Scientist: The surface our nanobody covers is a helical stretch and its neighboring loops on an Actinomycetes protein of the polyketide cyclase/dehydrase/lipid transport family. Both chains are numbered sequentially, without antibody numbering.

Target: MAVLNIHERSIPAQAEAVGELIDGLAGADDRLWPAPDWPRMRFDGPLAVGASGGHGPVRYQVVQYLPGRWVRFRFSAPRGFHGFHEFTVDPADGGSRLRHTIAMRLRGPARLTWPLAFRRLHDALLEEALDRAVRACGGAVATPARRSPYVRLLRLLVHR

Starting nanobody: QVQLVESGGGLVQAGGSLRLSCAASGRTSGLRSMGWFRQAQGKEREFVATIGLFLGTKYYTNSVKGRFTISRDDATNTVYLQMNSLKPEDTAIYYCAAAKPFHGGLSYNEKYYDYWGQGTQVTVSS

Colleague: The binder's CDR2 loop lies along the target's Glu16 to Leu21, while CDR3 reaches toward its Pro46 and Pro67. Every structure and change in binding here is computed, not measured.

Scientist: Take the binder's glycine 52 to tyrosine in CDR2, with glycine 105 to glutamate in CDR3. The first grazes the target's Glu20, the second its Asp23 and Pro67.

Colleague: The calculation strongly disfavors this candidate and finds no reliable pose. Tyrosine may crowd the loop, or glutamate may repel Asp23.

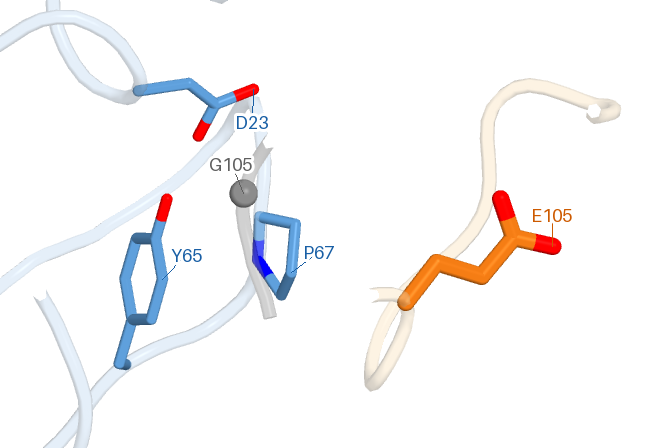
Glycine 105 to glutamate, overlaid on the earlier pose near Asp23, Tyr65 and Pro67, with the old side chain gray, the new one orange and target residues blue. Each close-up shows one of several predicted models, with close polar atoms joined by dashes; the discussion ignores those that don't recur across predictions.

Scientist: What about threonine 57 to serine with tyrosine 59 to lysine? In CDR2, Thr57 hydrogen-bonds to the target's Glu20 and lies against Asp29, while Tyr59 rests on Gly27.

Colleague: The score is about level, so we keep the starting design. Serine retains the Glu20 bonds but leaves Asp29, and lysine bonds to the backbone of the target's Asp23. Gains and losses may cancel.

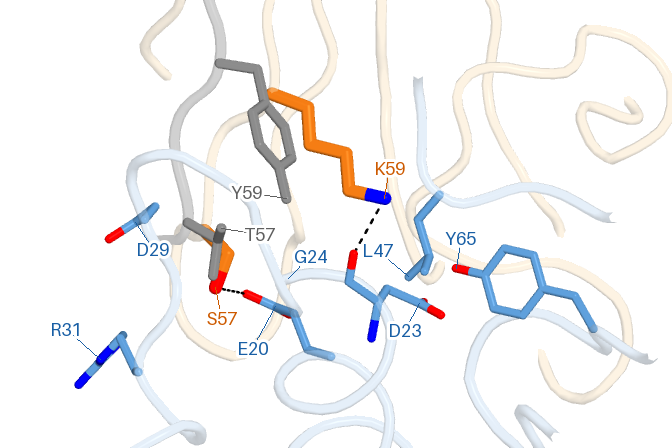
Threonine 57 to serine and tyrosine 59 to lysine, near Glu20, Asp23 and Asp29.

Scientist: And proline 101 to asparagine? That CDR3 proline has no lasting contact with the target.

Colleague: This is predicted to bind more tightly and becomes the current lead. Asn101 settles against the target's Pro67. The binder's Arg32 also gains a salt bridge to Glu16, Phe102 meets Glu20, and Leu106 meets Pro46. Removing proline's rigid ring may let the loops seat better.

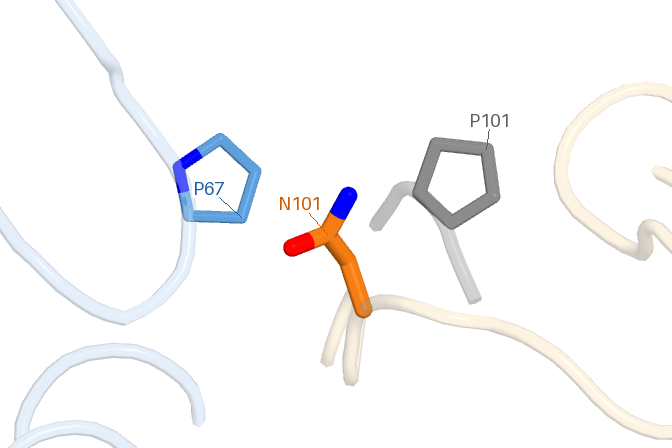
Proline 101 to asparagine beside Pro67, with the old binder overlaid on the new pose.

Scientist: Suppose we change phenylalanine 54 to glutamine and leucine 55 to alanine in CDR2. Phe54 covers the target's Glu16 and Ala17, and Leu55 nestles among Ala17, Glu20, Leu21 and Cys137. Both backbones bond to Glu20, and leucine's also to Arg31.

Colleague: The pair is far inferior by the score, with no dependable pose. Stripping hydrophobic surface from two neighbors probably removes an anchor.

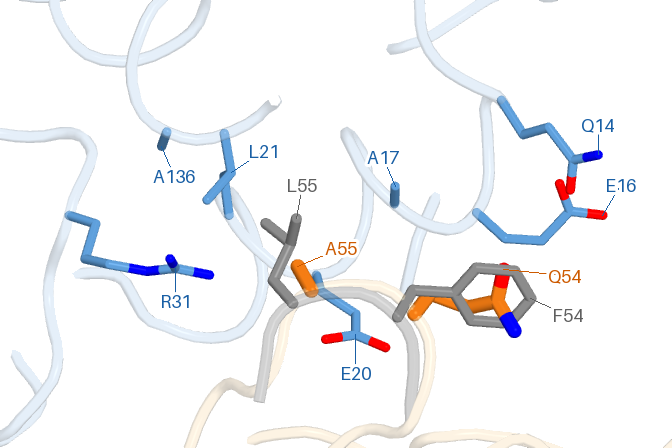
Phenylalanine 54 to glutamine and leucine 55 to alanine, near Glu16, Ala17 and Leu21.

Scientist: At those same contacts, how about phenylalanine 54 to tyrosine and leucine 55 to phenylalanine?

Colleague: Predicted binding is weaker. Tyr54 adds a hydrogen bond to the target's Gln14, and Phe55 extends to Arg31 and Ala136. However, the binder loses its Arg32 salt bridge and its packing on Asp29 and Gly27. The added bulk may shift the loops.

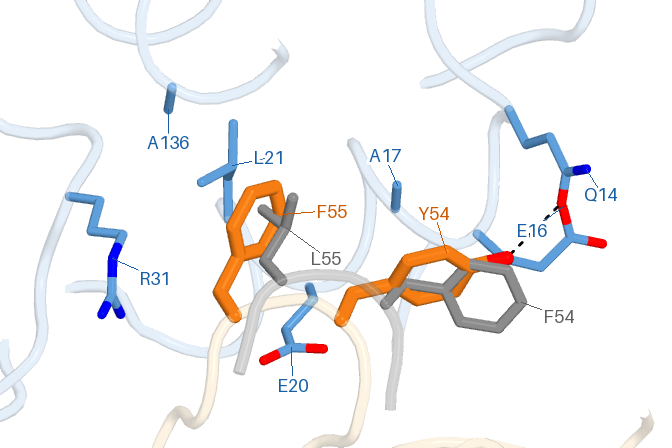
Phenylalanine 54 to tyrosine and leucine 55 to phenylalanine, near Gln14, Arg31 and Ala136.

Scientist: What does leucine 55 to aspartate do alone, where leucine meets the target's Leu21 and Cys137?

Colleague: It is heavily disfavored by the calculation, and no convincing pose emerges. Burying a negative charge in a largely nonpolar patch beside Glu20 is likely costly.

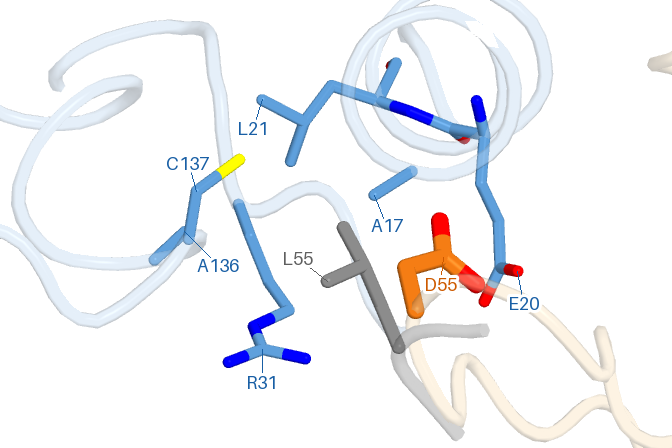
Leucine 55 to aspartate, overlaid on the earlier pose near Glu20, Leu21 and Cys137.

Scientist: And leucine 55 to asparagine, an uncharged residue in the same patch?

Colleague: Binding is predicted to be much weaker, with the pose unresolved. So charge is probably only part of the problem. An amide gives up bonds to water when buried, and this patch may offer little in return.

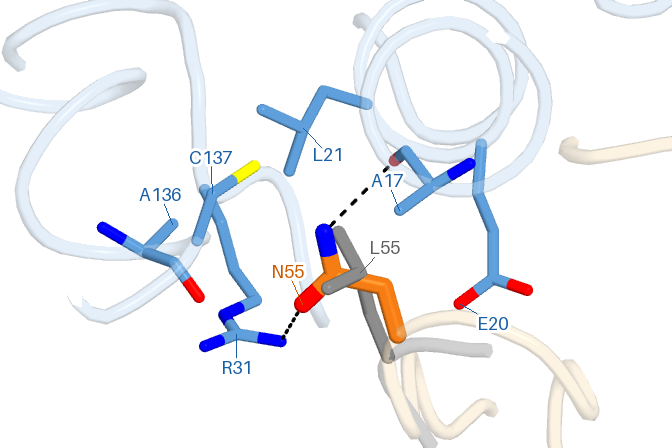
Leucine 55 to asparagine, near Ala17, Leu21 and Cys137.

Scientist: Consider glycine 52 to asparagine with leucine 55 to glutamate. The glycine skims the target's Glu20, and the leucine occupies that patch.

Colleague: By the score it is greatly inferior, and its placement is uncertain. Glutamate plausibly suffers as aspartate does, which leaves the effect at position 52 unknown.

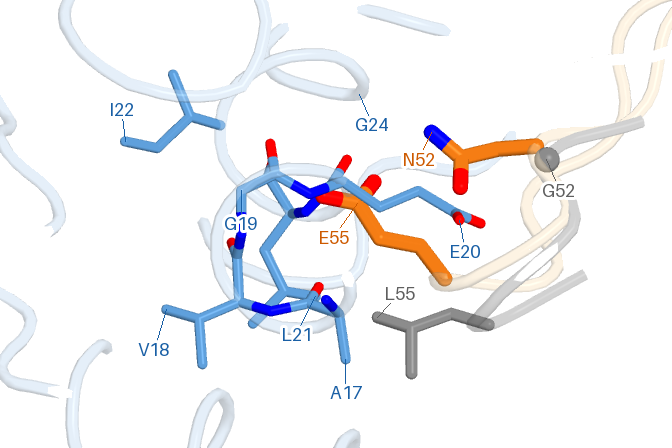
Glycine 52 to asparagine and leucine 55 to glutamate, overlaid on the earlier pose near Ala17, Glu20 and Leu21.

Scientist: How about leucine 55 to lysine, given that leucine touches the target's Glu20 as well as Leu21?

Colleague: The calculation disfavors it sharply and yields no trustworthy pose. Even with an acid nearby, the site seems to want a nonpolar tip.

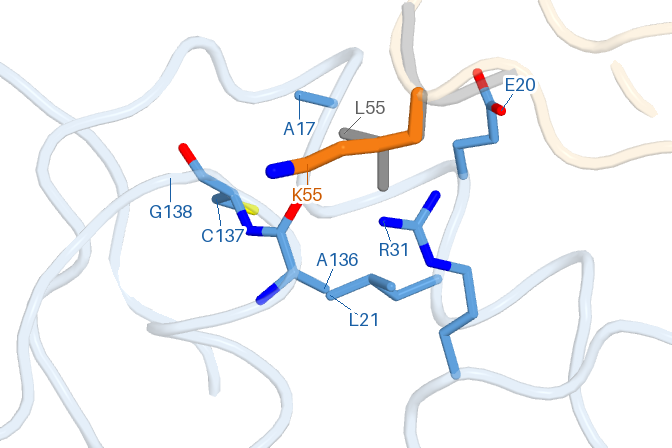
Leucine 55 to lysine, near Glu20, Leu21 and Arg31.

Scientist: Take threonine 57 to leucine with alanine 99 to serine. Threonine bonds to the target's Glu20 and touches Asp29, while Ala99 in CDR3 has no stable contact.

Colleague: This candidate is superior by the score, so both swaps enter the current lead. Leu57 loses the side-chain hydrogen bond, keeps the backbone one, and lies against Glu20, Asp29 and Arg31. The binder's Gly56 gains a backbone bond to Arg31, though Lys58 comes near that like charge. Leucine may cover the carbon stems of those charged residues. Ser99 stays clear of the target, but could act indirectly.

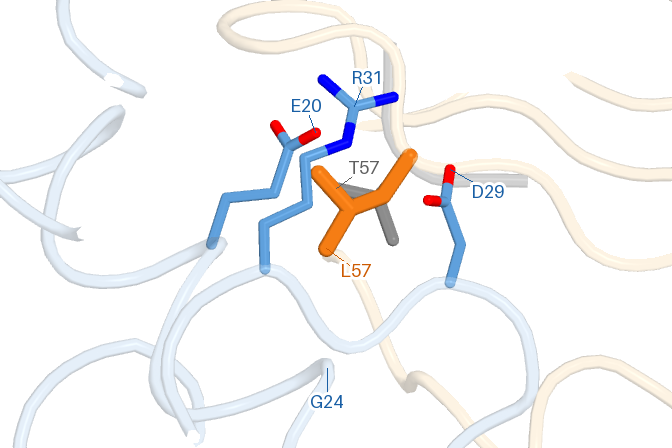
Threonine 57 to leucine, near Glu20, Asp29 and Arg31.

Scientist: On this background, what about leucine 55 to phenylalanine by itself? Leucine still sits among the target's Ala17, Leu21 and Cys137.

Colleague: Much weaker binding is predicted, with no settled pose. The earlier candidate carrying Phe55 keeps a pose, so context may matter, but both lose ground. The site apparently selects for shape as well as hydrophobicity.

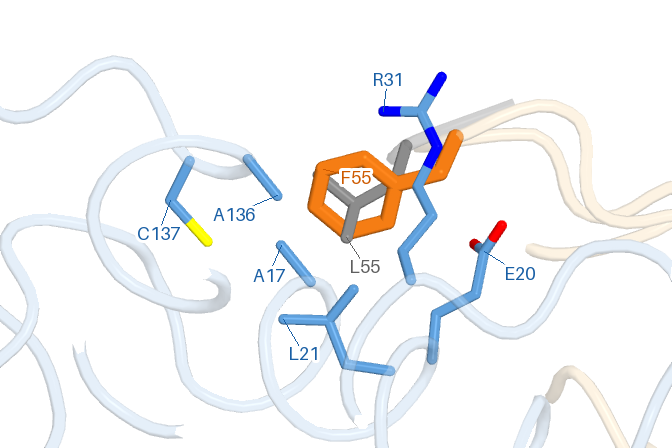
Leucine 55 to phenylalanine, near Leu21, Ala136 and Cys137.

Scientist: And glycine 104 to alanine in CDR3, where glycine just brushes the target's Asp23?

Colleague: That is disfavored by the calculation. Ala104 makes a backbone-to-backbone hydrogen bond with Asp23 and the binder's His103 meets Pro67, but Leu106 leaves Pro46. The loop may need glycine's flexibility, though the contacts don't settle it.

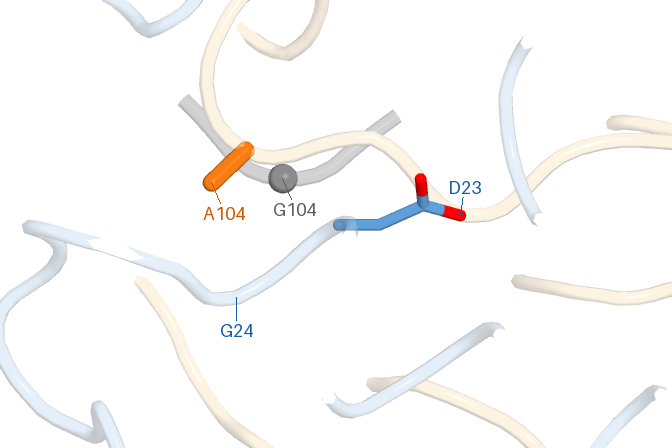
Glycine 104 to alanine, beside Asp23 and Gly24.

Scientist: Suppose we pair glycine 56 to aspartate with leucine 57 to asparagine. Both backbones bond to the target's Glu20, glycine's also to Arg31, and leucine lies on Glu20, Asp29 and Arg31.

Colleague: It comes out far inferior by the score. Asp56 loses the Arg31 backbone bond, and Asn57 trades packing on Arg31 for a hydrogen bond. An extra acid near Glu20, lost flexibility or reduced nonpolar cover could each contribute.

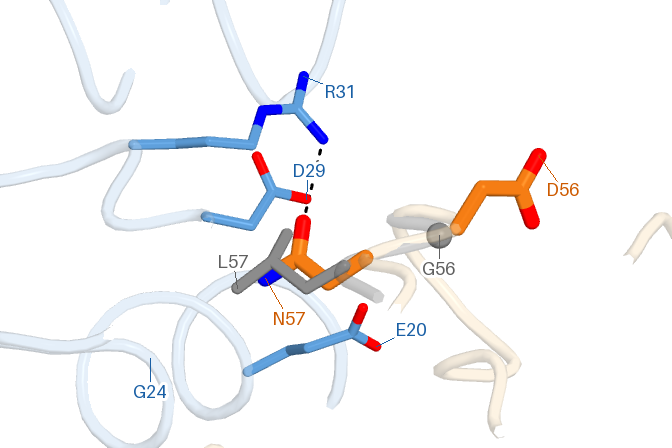
Glycine 56 to aspartate and leucine 57 to asparagine, near Glu20, Asp29 and Arg31.

Scientist: What about arginine 32 to lysine in CDR1? Arginine forms the salt bridge with the target's Glu16.

Colleague: Predicted binding is essentially unchanged, and we keep arginine. Lysine only grazes Glu16 and Glu20, while the binder's Tyr59 gains a bond to the backbone of Gly24. That may compensate, or a nearby positive charge may suffice.

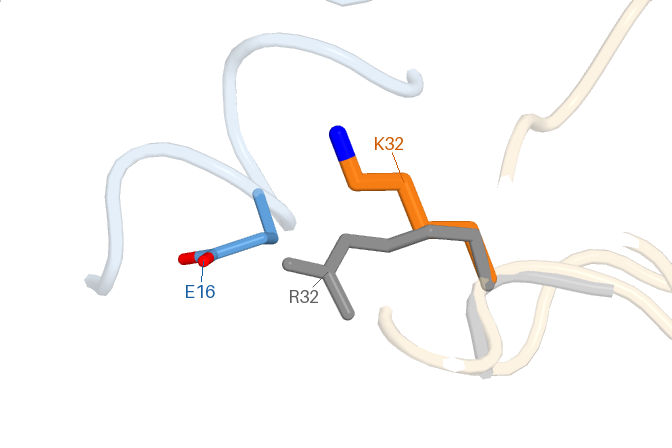
Arginine 32 to lysine, beside Glu16.

Scientist: And phenylalanine 54 to glycine with glycine 56 to tyrosine? Phe54 covers the target's Glu16 and Ala17, and Gly56 bonds to Glu20 and Arg31.

Colleague: The calculation strongly disfavors the pair and cannot place it reliably. Moving the ring probably uncovers the helix, crowds the turn, or both.

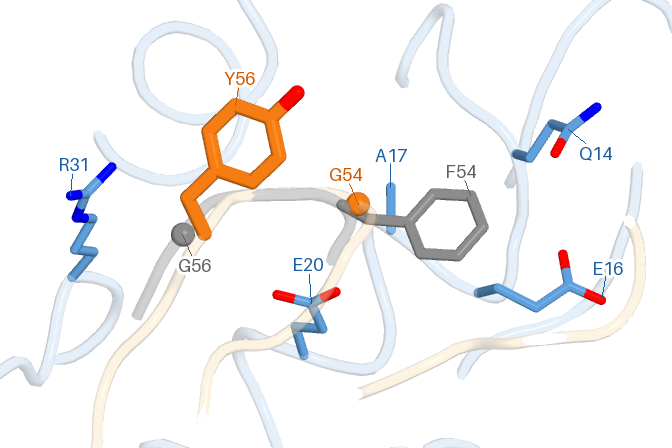
Phenylalanine 54 to glycine and glycine 56 to tyrosine, near Glu16, Ala17 and Glu20.

Scientist: In CDR3, consider histidine 103 to tyrosine with leucine 106 to serine. Histidine lightly touches the target's Pro67, and leucine rests on Pro46 and Ala48.

Colleague: Tighter binding is predicted, making this the current lead. Tyr103 lies against Pro67, while Ser106 only skims Pro46 and Leu47. The binder's Tyr108 now meets Pro46, and Tyr59 meets Ala28. Aromatic rings stack well on proline, which may explain the gain, although neither swap is isolated.

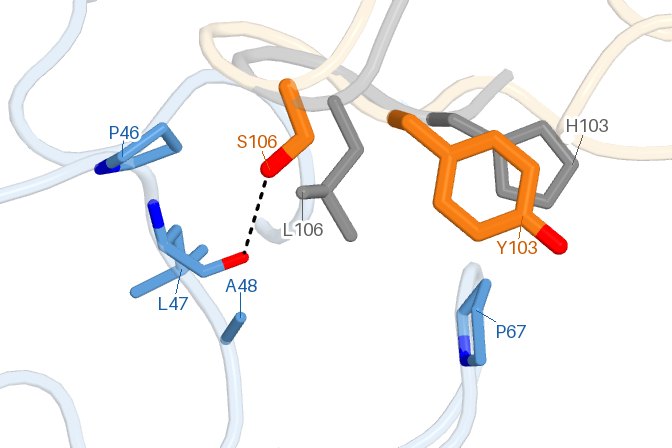
Histidine 103 to tyrosine and leucine 106 to serine, near Pro46, Ala48 and Pro67.

Scientist: How does phenylalanine 54 to leucine fare, where the ring covers the target's Glu16 and Ala17?

Colleague: It is inferior by the score. Leucine keeps those contacts and the Glu20 backbone bond, but the binder's Arg32 loses its salt bridge. Since lysine at 32 does without that bridge, the ring's broader face may be what is missed.

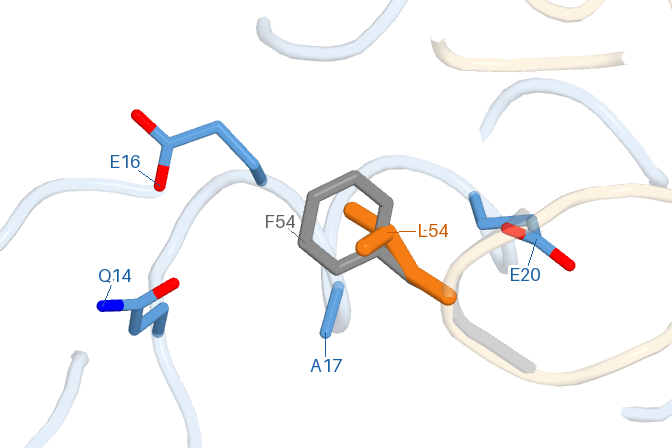
Phenylalanine 54 to leucine, near Glu16, Ala17 and Glu20.

Scientist: And tyrosine 108 to phenylalanine, where the CDR3 ring sits on the target's Pro46?

Colleague: The calculation has no real preference, so tyrosine stays. Phenylalanine holds the same contact, suggesting the hydroxyl adds little.

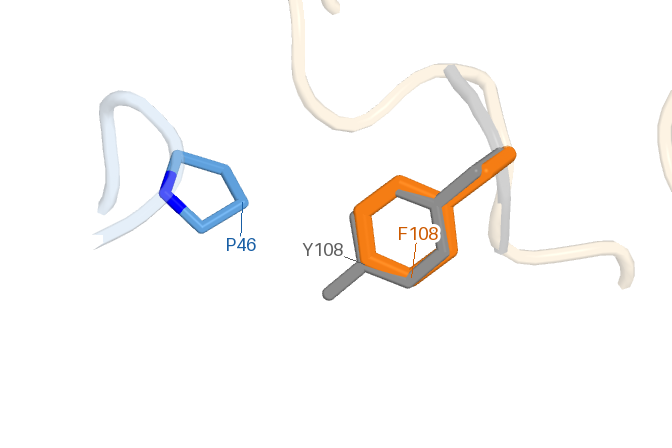
Tyrosine 108 to phenylalanine, beside Pro46.

Scientist: Which design is best overall?

Colleague: The current lead, carrying Leu57, Ser99, Asn101, Tyr103 and Ser106. It is predicted to bind far more tightly than the start, with a confidently modelled interface.

Final nanobody: QVQLVESGGGLVQAGGSLRLSCAASGRTSGLRSMGWFRQAQGKEREFVATIGLFLGLKYYTNSVKGRFTISRDDATNTVYLQMNSLKPEDTAIYYCAASKNFYGGSSYNEKYYDYWGQGTQVTVSS

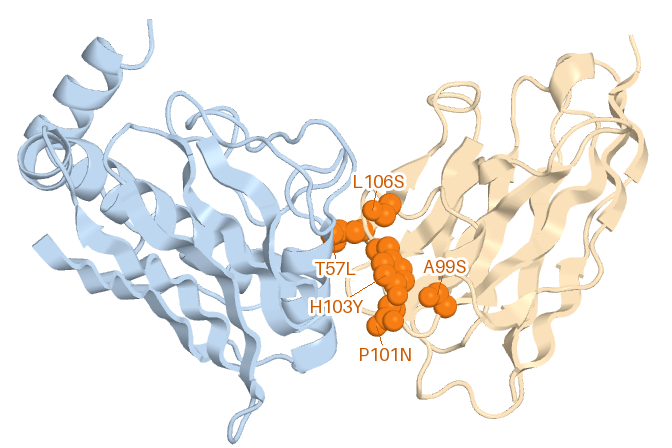
The final complex, with the target pale blue, the binder pale orange and side chains that differ from the start as orange spheres.

Scientist: So what does this target want from a binder?

Colleague: The predictions favor a hydrophobic CDR2 whose backbone bonds to the target's Glu20, Asp29 and Arg31. The binder's Leu55 is the clearest requirement, fitting against Ala17, Leu21 and Cys137. Phe54 suits Glu16 and Ala17. Around them, the favored design has glycine at 56, leucine at 57 and a positive residue at 32. In CDR3, the predictions favor asparagine over proline at 101 and glycine over alanine at 104, with rings at 103 and 108 facing the target's Pro67 and Pro46.

They argue against polar, charged or aromatic replacements at 55, and against losing the ring at 54. Replacing glycines 52, 56 or 105 looks risky too, though that evidence comes only from paired swaps. An added hydrogen bond is no guarantee of a predicted gain here, especially when packing is lost elsewhere.